# Side-chain swaps in a nanobody against a BRO-N domain protein

The target is a bacterial BRO-N domain-containing protein, or possibly one domain of it: MSNLSVVHQQEVLGRSFKVYGTVDEPLFLAKDVAEWIGHTNLTVMMRMVEEEDKVLNNVSTLGGEQISTFITEDGIYEVLMQSRKPIAKQWKKEVKKILKNIRLNGGHVQIDREEES

The starting binder is a 120-residue nanobody (VHH): QVQLVESGGGMVQPGGSLRLSCAASGFPFSRRWMSWVRRAPGKGPEWVSTINRSGGSTSYADSVKGRFTISRDNAKNTLYLQMNSLKPEDTALYYCATLVVSRDTFEPHWGQGTQVTVSS

Structure prediction before any mutation:
């Protein structure tokens, strides 16, 4: 049992892509999802997300721990599917690819990263 | 309408234990992630713990890890927080929480809270 941790991080389409939680139940910071697609009103974006896909949890920031809103995997697909933002379709493809790769590697093997070290 | 009613608070000495309960109604409790949040005097809200829909995944703030256990009974629409080895810094108003988005707002929904006071 521990704080919500980042289980995967990489750069995708010029933005930071962070997967929190676990490989089996990934969570995404709602603020990050809004930034991915350039959505300026978080409340409006979150209306696309079903109630069962919204999660309160903690995120570590430079200023300390903060209560934050997370979205489940199903929730982000709904946002990306419903979004009229041009880049949302690309984000949907990338997220599906990355999560599939994480799962095929069983969470015990580091998977491919778009950014090279 | 979403209703969350916390209970089980009280006064205890350091090292004591309490079990908080949260009775939920007005929404499909078994389909929601649930959390405990607390507010100490003069401080803003502090996240305590979160549990997934089935109860199979839990998370805790570092300040309570190892001492507090979140659990749920989906058949009874009830969320619990078992608090052991209580310390004076655990003194706070404890809220059961979930996220609700209405047409007009997006914010956590809380109950009225239940007071926990730990003093020697």
């Amino acid at each position: 049992m521990s704080n919500l941790s980042v289980v995967h991080q990489q750069e995708v389409l010029g933005r930071s892509f962070k997967v929190y939680g676990t490989v089996d139940e990934p969570l995404f910071l709602a603020k990050d999802v809004a930034e991915w697609i350039g959505h300026t009103n978080l409340t409006v974006m979150m209306r696309m997300v079903e109630e069962e896909d919204k999660v309160l949890n903690n995120v570590s920031t430079l200023g300390g721990e903060q209560i934050s809103t997370f979205i489940t995997e199903d929730g982000i697909y709904e946002v990306l599917m419903q979004s009229r933002k041009p880049i949302a379709k690309q984000w949907k493809k990338e997220v599906k690819k990355i999560l599939k790769n994480i799962r095929l590697n069983g969470g015990h093997v580091q998977i491919d990263r778009e950014e090279e070290s | 309408q979403v209703q969350l009613v916390e209970s089980g608070g009280g006064m205890v000495q350091p090292g004591g234990s309490l079990r908080l309960s949260c009775a939920a109604s007005g929404f499909p409790f078994s389909r929601r992630w649930m959390s405990w949040v607390r507010r100490a005097p003069g401080k803003g809200p502090e996240w305590v713990s979160t549990i997934n829909r089935s109860g199979g995944s839990t998370s805790y703030a570092d300040s309570v890890k190892g001492r507090f256990t979140i659990s749920r009974d989906n058949a009874k629409n009830t969320l619990y927080l078992q608090m052991n080895s209580l310390k004076p810094e655990d003194t706070a108003l404890y809220y059961c929480a979930t996220l609700v988005v209405s047409r007009d707002t997006f914010e956590p929904h809380w109950g009225q809270g239940t007071q926990v006071t730990v003093s020697s």

Residues are numbered sequentially along each chain, without an antibody numbering scheme. All structures and binding outcomes here are predictions, with no experimental measurements behind them.

The site centres on the target's strand residues K54 to N58, I67 and T69. Beside them lie a helix carrying L42, T43, M46 and R47, and loops bearing the acidic E25, E51 and E52. In the starting model, the binder's CDR3 spans the strands and helix, its CDR1 arginines face E51 and E52, and CDR2 reaches E25, L56 and N57. Framework residues cover target I67.

Each design is made from, and compared with, the best one so far, called the parent.

## CDR3 beside the helix

The first swap is R103K, at a CDR3 position whose backbone hydrogen bonds to target R47. Predicted binding is essentially unchanged, and the parent stays. Lysine keeps the same bond, as is reasonable for a contact made through the main chain, and it also preserves the positive charge.

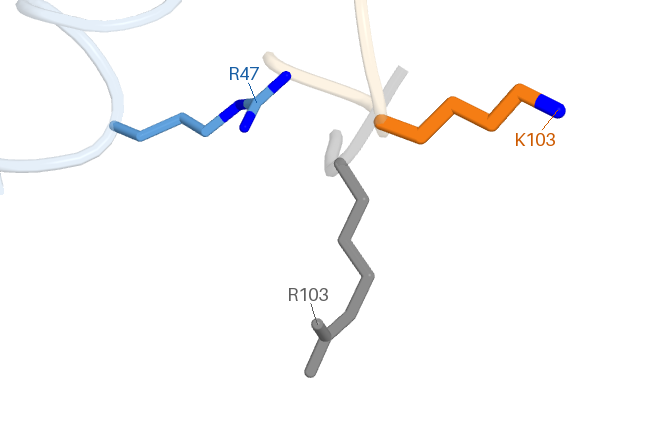
R103K beside target R47, with the old side chain in gray, the new one in orange and the target's residues in blue. Dashes in these pictures mark polar contacts in a single prediction; the description keeps to bonds found in a majority of the models.

Next door, D104Y replaces an aspartate that only grazes target R47. This design is predicted to bind more weakly and is set aside. Its placement on the target is too uncertain to read contacts from. Losing a negative charge near R47 could matter, as could the bulk of the ring, but both are guesses.

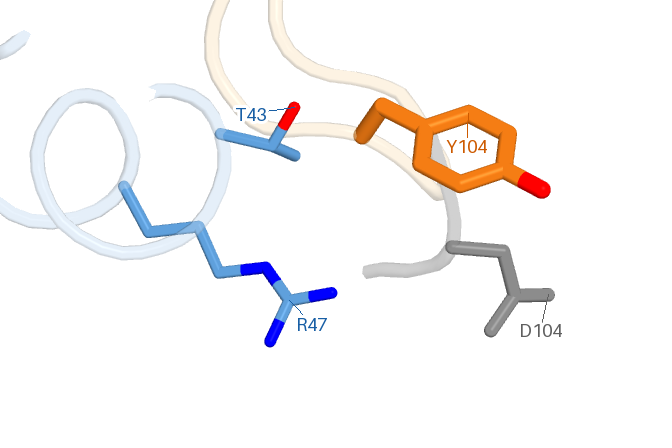
D104Y laid onto the parent's pose, with target T43 and R47.

## CDR2 at the acidic loop

In CDR2, R53 makes only slight contact with target E52. With R53K, predicted binding stays about level, so the swap is not kept. The lysine rests against E52, and one long, positive side chain seems to serve about as well as the other.

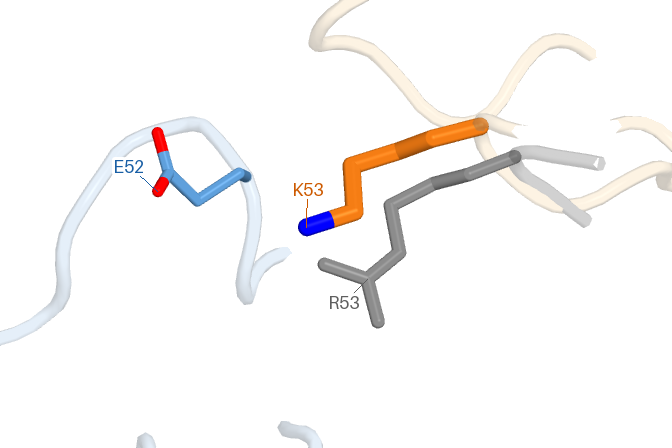
R53K next to target E52.

R53D reverses the charge of that same arginine at the edge of target E52. Predicted binding is greatly reduced, and the parent is retained. No reliable model of the complex emerges, although repulsion is a plausible cause, since the swap would bring a carboxylate toward the target's E51 and E52.

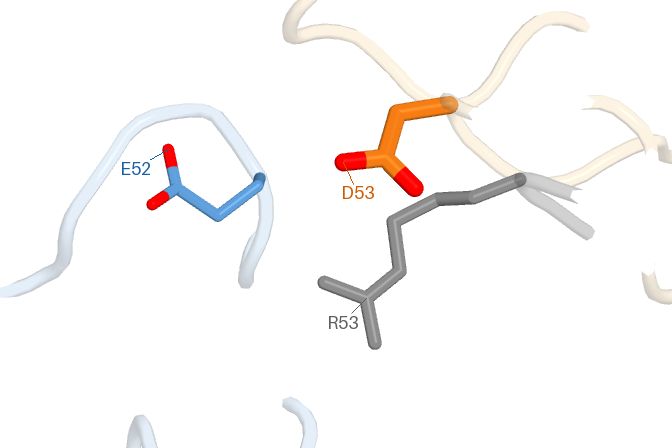
R53D next to target E52.

## The central strand and its flanking loop

L99V shortens a CDR3 side chain that lies against target K54, V55, L56 and T69. The design is predicted to bind much more tightly and becomes the parent. Valine still meets K54, L56 and T69, so added contacts do not explain the gain. One inference is that space is tight here, and a compact hydrophobic residue lets the surrounding interface settle more comfortably.

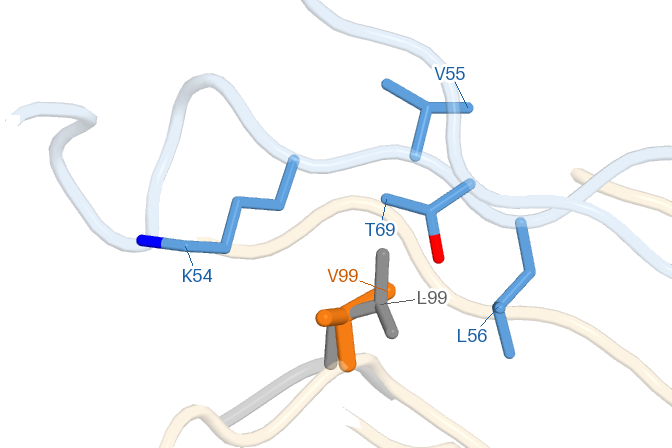
L99V among target K54, V55, L56 and T69.

In this new parent, binder R53 leans on target E52, and R53L exchanges it for an uncharged side chain. Predicted binding is improved, and L53 is carried forward with V99. Leucine keeps the contact with E52, while binder R31 gains a hydrogen bond from its backbone to that of E52 and binder N52 loses its packing against target E25. Position 53 evidently needs no positive charge. Leucine may fit the glutamate's carbon stem in a way that helps CDR1 approach.

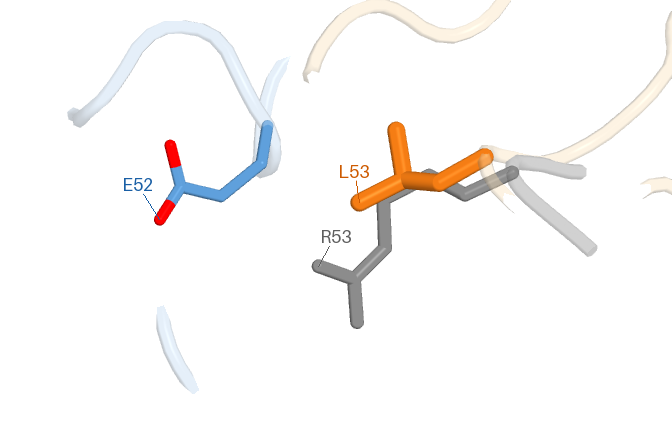
R53L next to target E52.

## The rim and the centre

One design combines P28T in CDR1 with E107G in CDR3, replacing two residues that have no consistent contact with the target. It is predicted to bind more tightly, and both swaps pass into the parent. T28 still makes no lasting contact and G107 merely brushes target T69, so the contacts explain little. Altered loop flexibility or the removal of a negative charge might help, but neither swap can be credited alone.

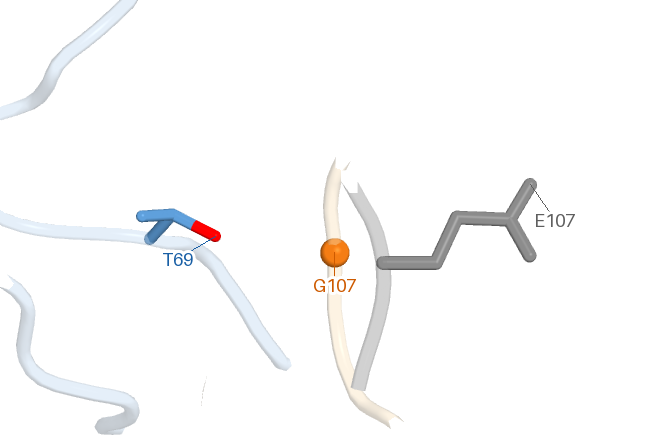
E107G near target T69.

L53R and V99L together restore two starting residues, where the parent's leucine touches target E52 and its valine touches K54, V55, L56 and T69. Predicted binding falls sharply, and the parent keeps L53 and V99. The restored residues reach the same partners, and binder S35 even gains a hydrogen bond to the backbone of target L56. The result agrees with the earlier single swaps and suggests that the same set of neighbours can conceal quite different fits.

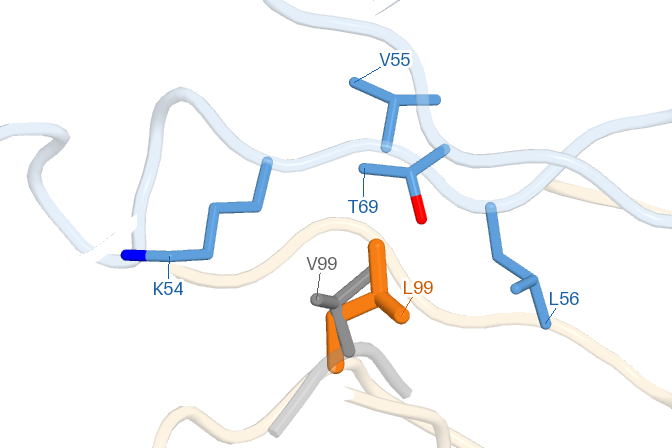
V99L among target K54, V55, L56 and T69.

## CDR3 between helix and strands

V101P alters a CDR3 residue that bridges target M46 and R47 in the helix and K54 in the strand. Weaker binding is predicted, so valine stays. The proline contacts target E51 instead, and binder V99 loses touch with target V55. Because proline restricts the backbone, it probably redirects the loop away from the surface that valine covers.

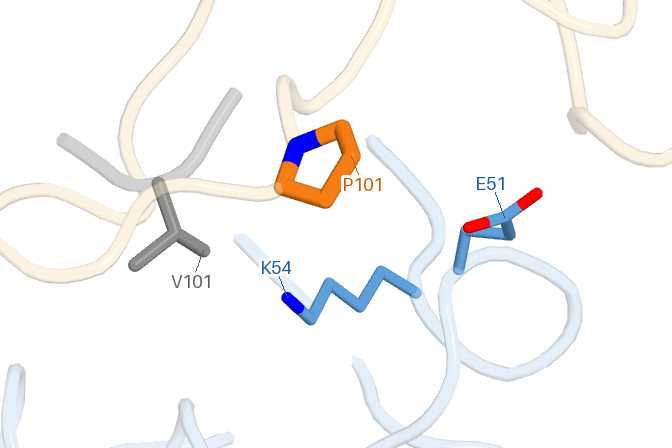
V101P with target E51 and K54, the parent laid onto the new pose.

Further along CDR3, T105H enlarges a residue that just skims target T43. There is no appreciable change in predicted binding, and the parent stands. Histidine skims T43 too, while binder D62 picks up a contact with target S2. Position 105 appears peripheral enough to accept a larger side chain without benefiting from it.

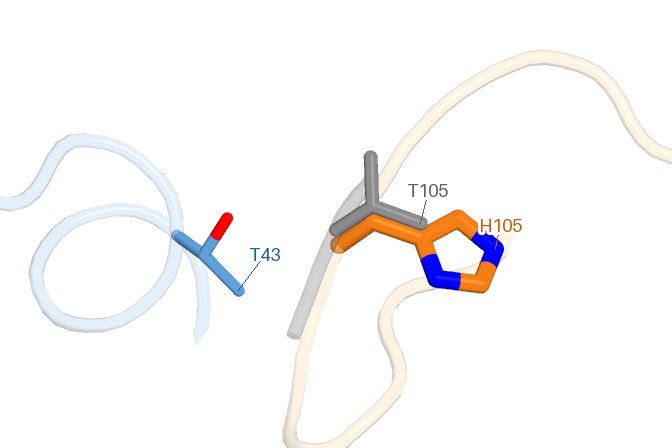
T105H near target T43.

The next design pairs V99D with F106L in CDR3. In the parent, V99 sits on target K54, V55, L56 and T69, and F106 covers L42, T43, M46 and T69. The pair is predicted to bind far more weakly and is dropped. D99 hydrogen bonds to T69 but leaves V55, L106 no longer reaches T43, and binder V101 loses M46 and R47. Burying a carboxylate probably costs more than one hydrogen bond repays, and leucine covers less of the helix than the ring does. The two effects cannot be separated here.

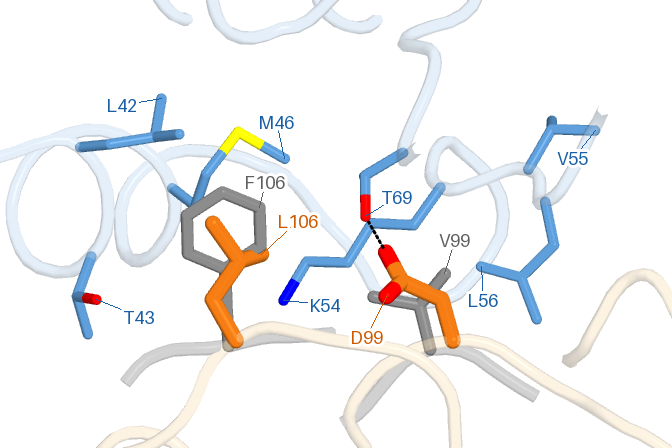
V99D and F106L with target L42, T43, M46, K54, V55, L56 and T69.

## CDR2 along the strand

T50W and S59L replace two small hydrogen-bonding residues in CDR2, which pair with the backbone of target L56 and with target N57, respectively. Predicted binding comes out about the same, and neither swap is adopted. W50 spreads over target E25, L27, V55 and N57 and hydrogen bonds to N57, while L59 meets target G21. Binder S35 and W47 now bond to the L56 backbone. These new interactions may simply compensate for the ones given up.

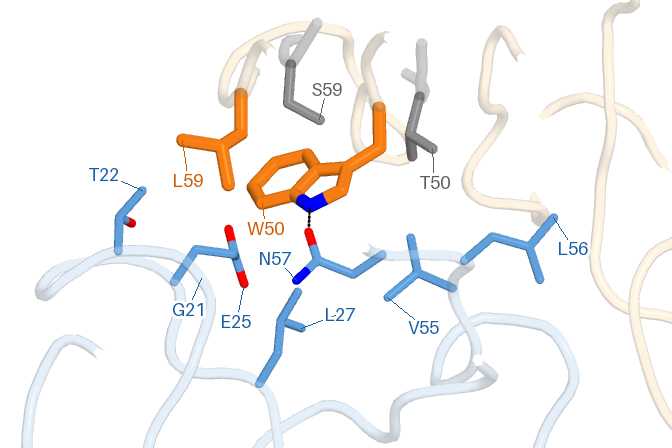
T50W and S59L with target G21, E25, L27 and V55 to N57.

## Arginines at the loop and helix

R32Y and R103W put aromatic rings in place of two arginines. In CDR1, R32 lies against target E51 and forms a salt bridge with it, while R103 makes its backbone hydrogen bond to target R47. A large reduction in predicted binding follows, and both arginines stay. Y32 still touches E51 and W103 keeps the backbone bond, but the salt bridge is gone and the binder shifts on the target. Binder W33 loses target E25, and V99 loses V55. Removing two positive charges near an acidic patch may contribute, though this design cannot divide the cost between the swaps.

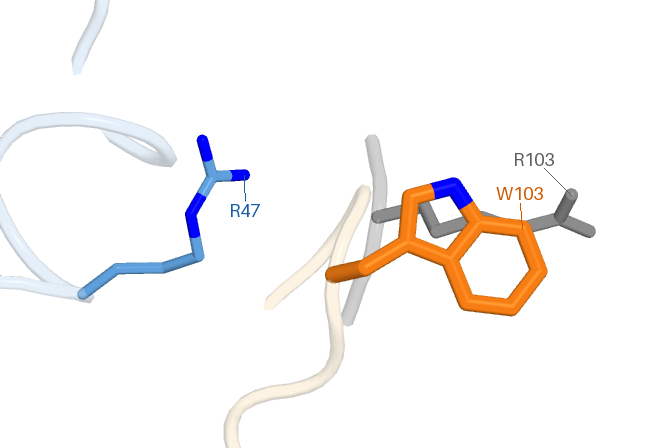
R103W beside target R47.

## CDR3 over the strand and helix

V99W puts the largest side chain where valine nestles among target K54, V55, L56 and T69. The design is predicted to bind much more weakly and is discarded. Tryptophan trades V55 for M46 and hydrogen bonds to T69. Binder F106 also reaches target R47, and S35 bonds to the L56 backbone. However, binder V101 loses M46 and R47, and R103 loses its bond to R47. The ring seems to wedge that part of CDR3 off the helix, consistent with limited room at position 99.

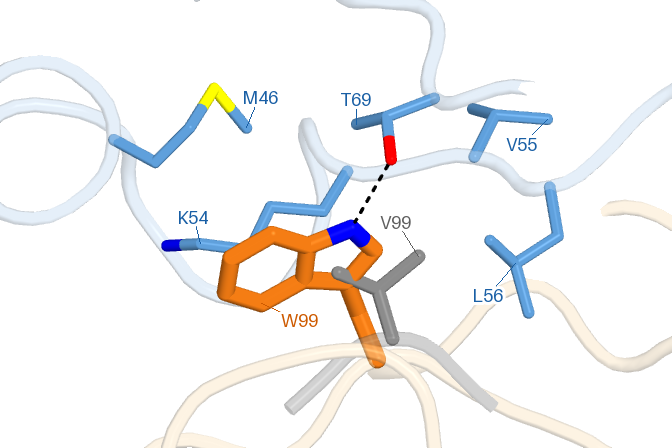
V99W among target M46, K54, V55, L56 and T69.

R103W now comes alone, again at the residue whose main chain bonds to target R47. Predicted binding is reduced, though less than when R32Y accompanies it, and the parent is kept. The backbone bond survives, the ring lies against R47, and binder S35 bonds to the backbone of target L56, so the contacts do not account for the loss. Since lysine is tolerated in the starting design, this position may prefer a flexible, positive side chain.

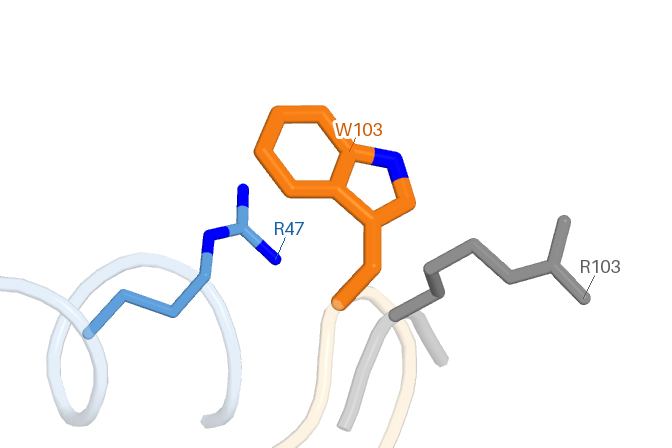
R103W as a single swap, beside target R47.

## Around target L56

At the base of CDR3, A97I enlarges an alanine that scarcely reaches target L56. The prediction is for weaker binding, so A97 remains. Isoleucine makes fuller contact with L56, binder S35 bonds to that residue's backbone, and binder R31 gains a salt bridge with target E50. None of this explains the decline, although a branched side chain might crowd the base of the loop.

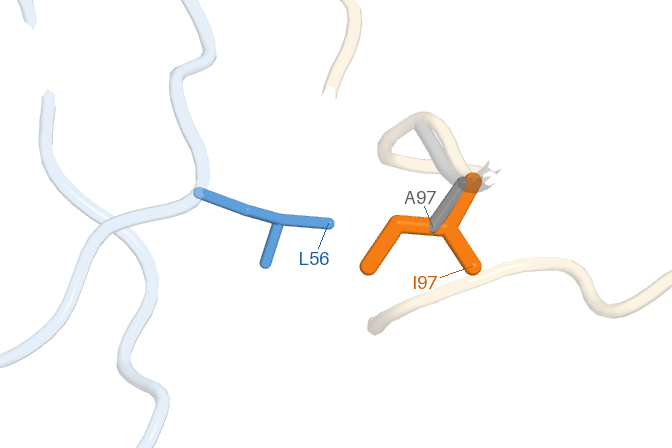
A97I next to target L56.

T50M removes the CDR2 hydroxyl that hydrogen bonds to the backbone of target L56. This design is predicted to bind more weakly and is not taken forward. Methionine lies on target V55 and N57, and binder S35 bonds to the L56 backbone. Meanwhile, binder S59 loses its bond to N57 and W33 loses target E25. Size alone is an unlikely cause, because tryptophan is tolerated here alongside S59L. The difference may be that tryptophan supplies its own hydrogen bond to N57, whereas methionine does not.

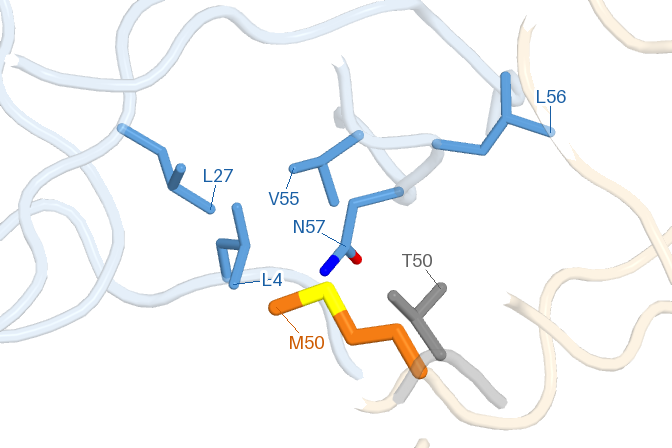
T50M with target L4, L27, V55, L56 and N57.

## CDR1 at the acidic loop

R31H and R32K change the arginines that form salt bridges with target E52 and E51, respectively. R31 also bonds to E52 backbone to backbone. Predicted binding is about unchanged, leaving the parent in place. H31 keeps the backbone bond and K32 still rests on E51, but neither salt bridge remains. Those bridges therefore look dispensable, perhaps because water competes for exposed charges and lysine keeps the area positive.

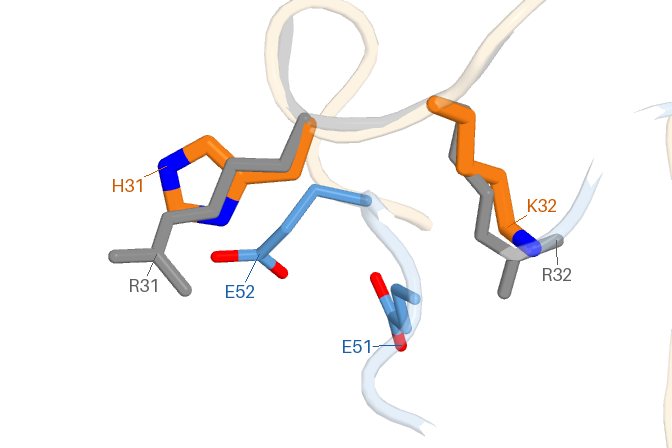
R31H and R32K facing target E51 and E52.

## CDR3 at the centre and edge

V99L is paired with T105S, changing both the valine on target K54, V55, L56 and T69 and the threonine that lightly touches T43. Predicted binding is reduced, and neither swap is kept. L99 meets K54, L56 and T69 but not V55, S105 remains at the fringe of T43, and binder S35 bonds to the L56 backbone. Earlier results at both positions make leucine the likelier cause, although T105S is never tested alone.

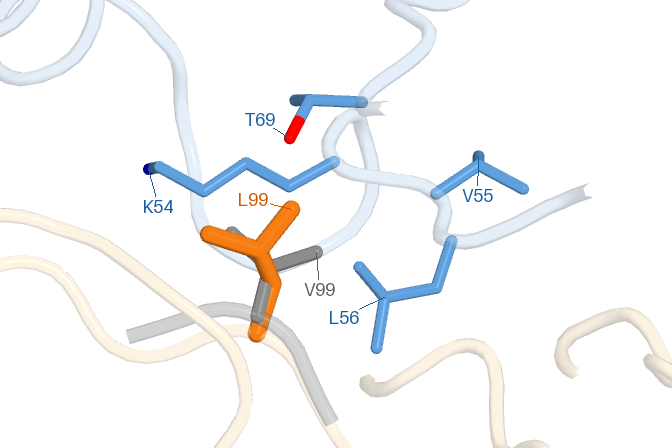
V99L with target K54, V55, L56 and T69.

## The whole interface

The best design overall carries P28T, R53L, L99V and E107G, and is predicted to bind much more tightly than the start.

Its sequence is: QVQLVESGGGMVQPGGSLRLSCAASGFTFSRRWMSWVRRAPGKGPEWVSTINLSGGSTSYADSVKGRFTISRDNAKNTLYLQMNSLKPEDTALYYCATVVVSRDTFGPHWGQGTQVTVSS

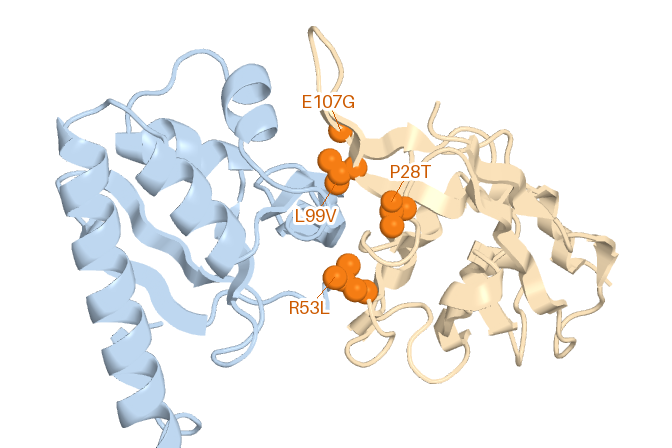
The final complex, with the target in pale blue, the binder in pale orange and the side chains that differ from the start as orange spheres.

In this confidently modelled interface, the target's strands carry much of the packing. Binder V99 sits on K54, V55, L56 and T69, with W33 against V55 and with S35 and P108 against L56. Framework V37, P45 and W47 surround target I67. Of these binder positions only 99 is varied, and the predictions strongly favor compact, hydrophobic valine there over leucine or tryptophan. Nearby, they prefer alanine to isoleucine at 97.

Toward the helix, the predictions favor hydrophobic cover from binder V101 and probably F106, aspartate over tyrosine at 104, and arginine or lysine at 103. Along target L56 and N57, they favor keeping hydrogen bonds, which binder T50 and S59 supply. At the acidic loop, leucine does best at binder position 53, and a positive residue at 32 may help even without a salt bridge. T28 and G107 are supported only as a pair.

The predictions argue against an acidic residue at binder position 53, proline at 101, methionine at 50, large rings at 99, 103 or 104, and the combination of D99 with L106. Extra contacts are a poor guide by themselves, since several designs gain them while losing predicted affinity. This target appears to favor side chains that fit the centre without crowding it and leave CDR3 seated on both strand and helix.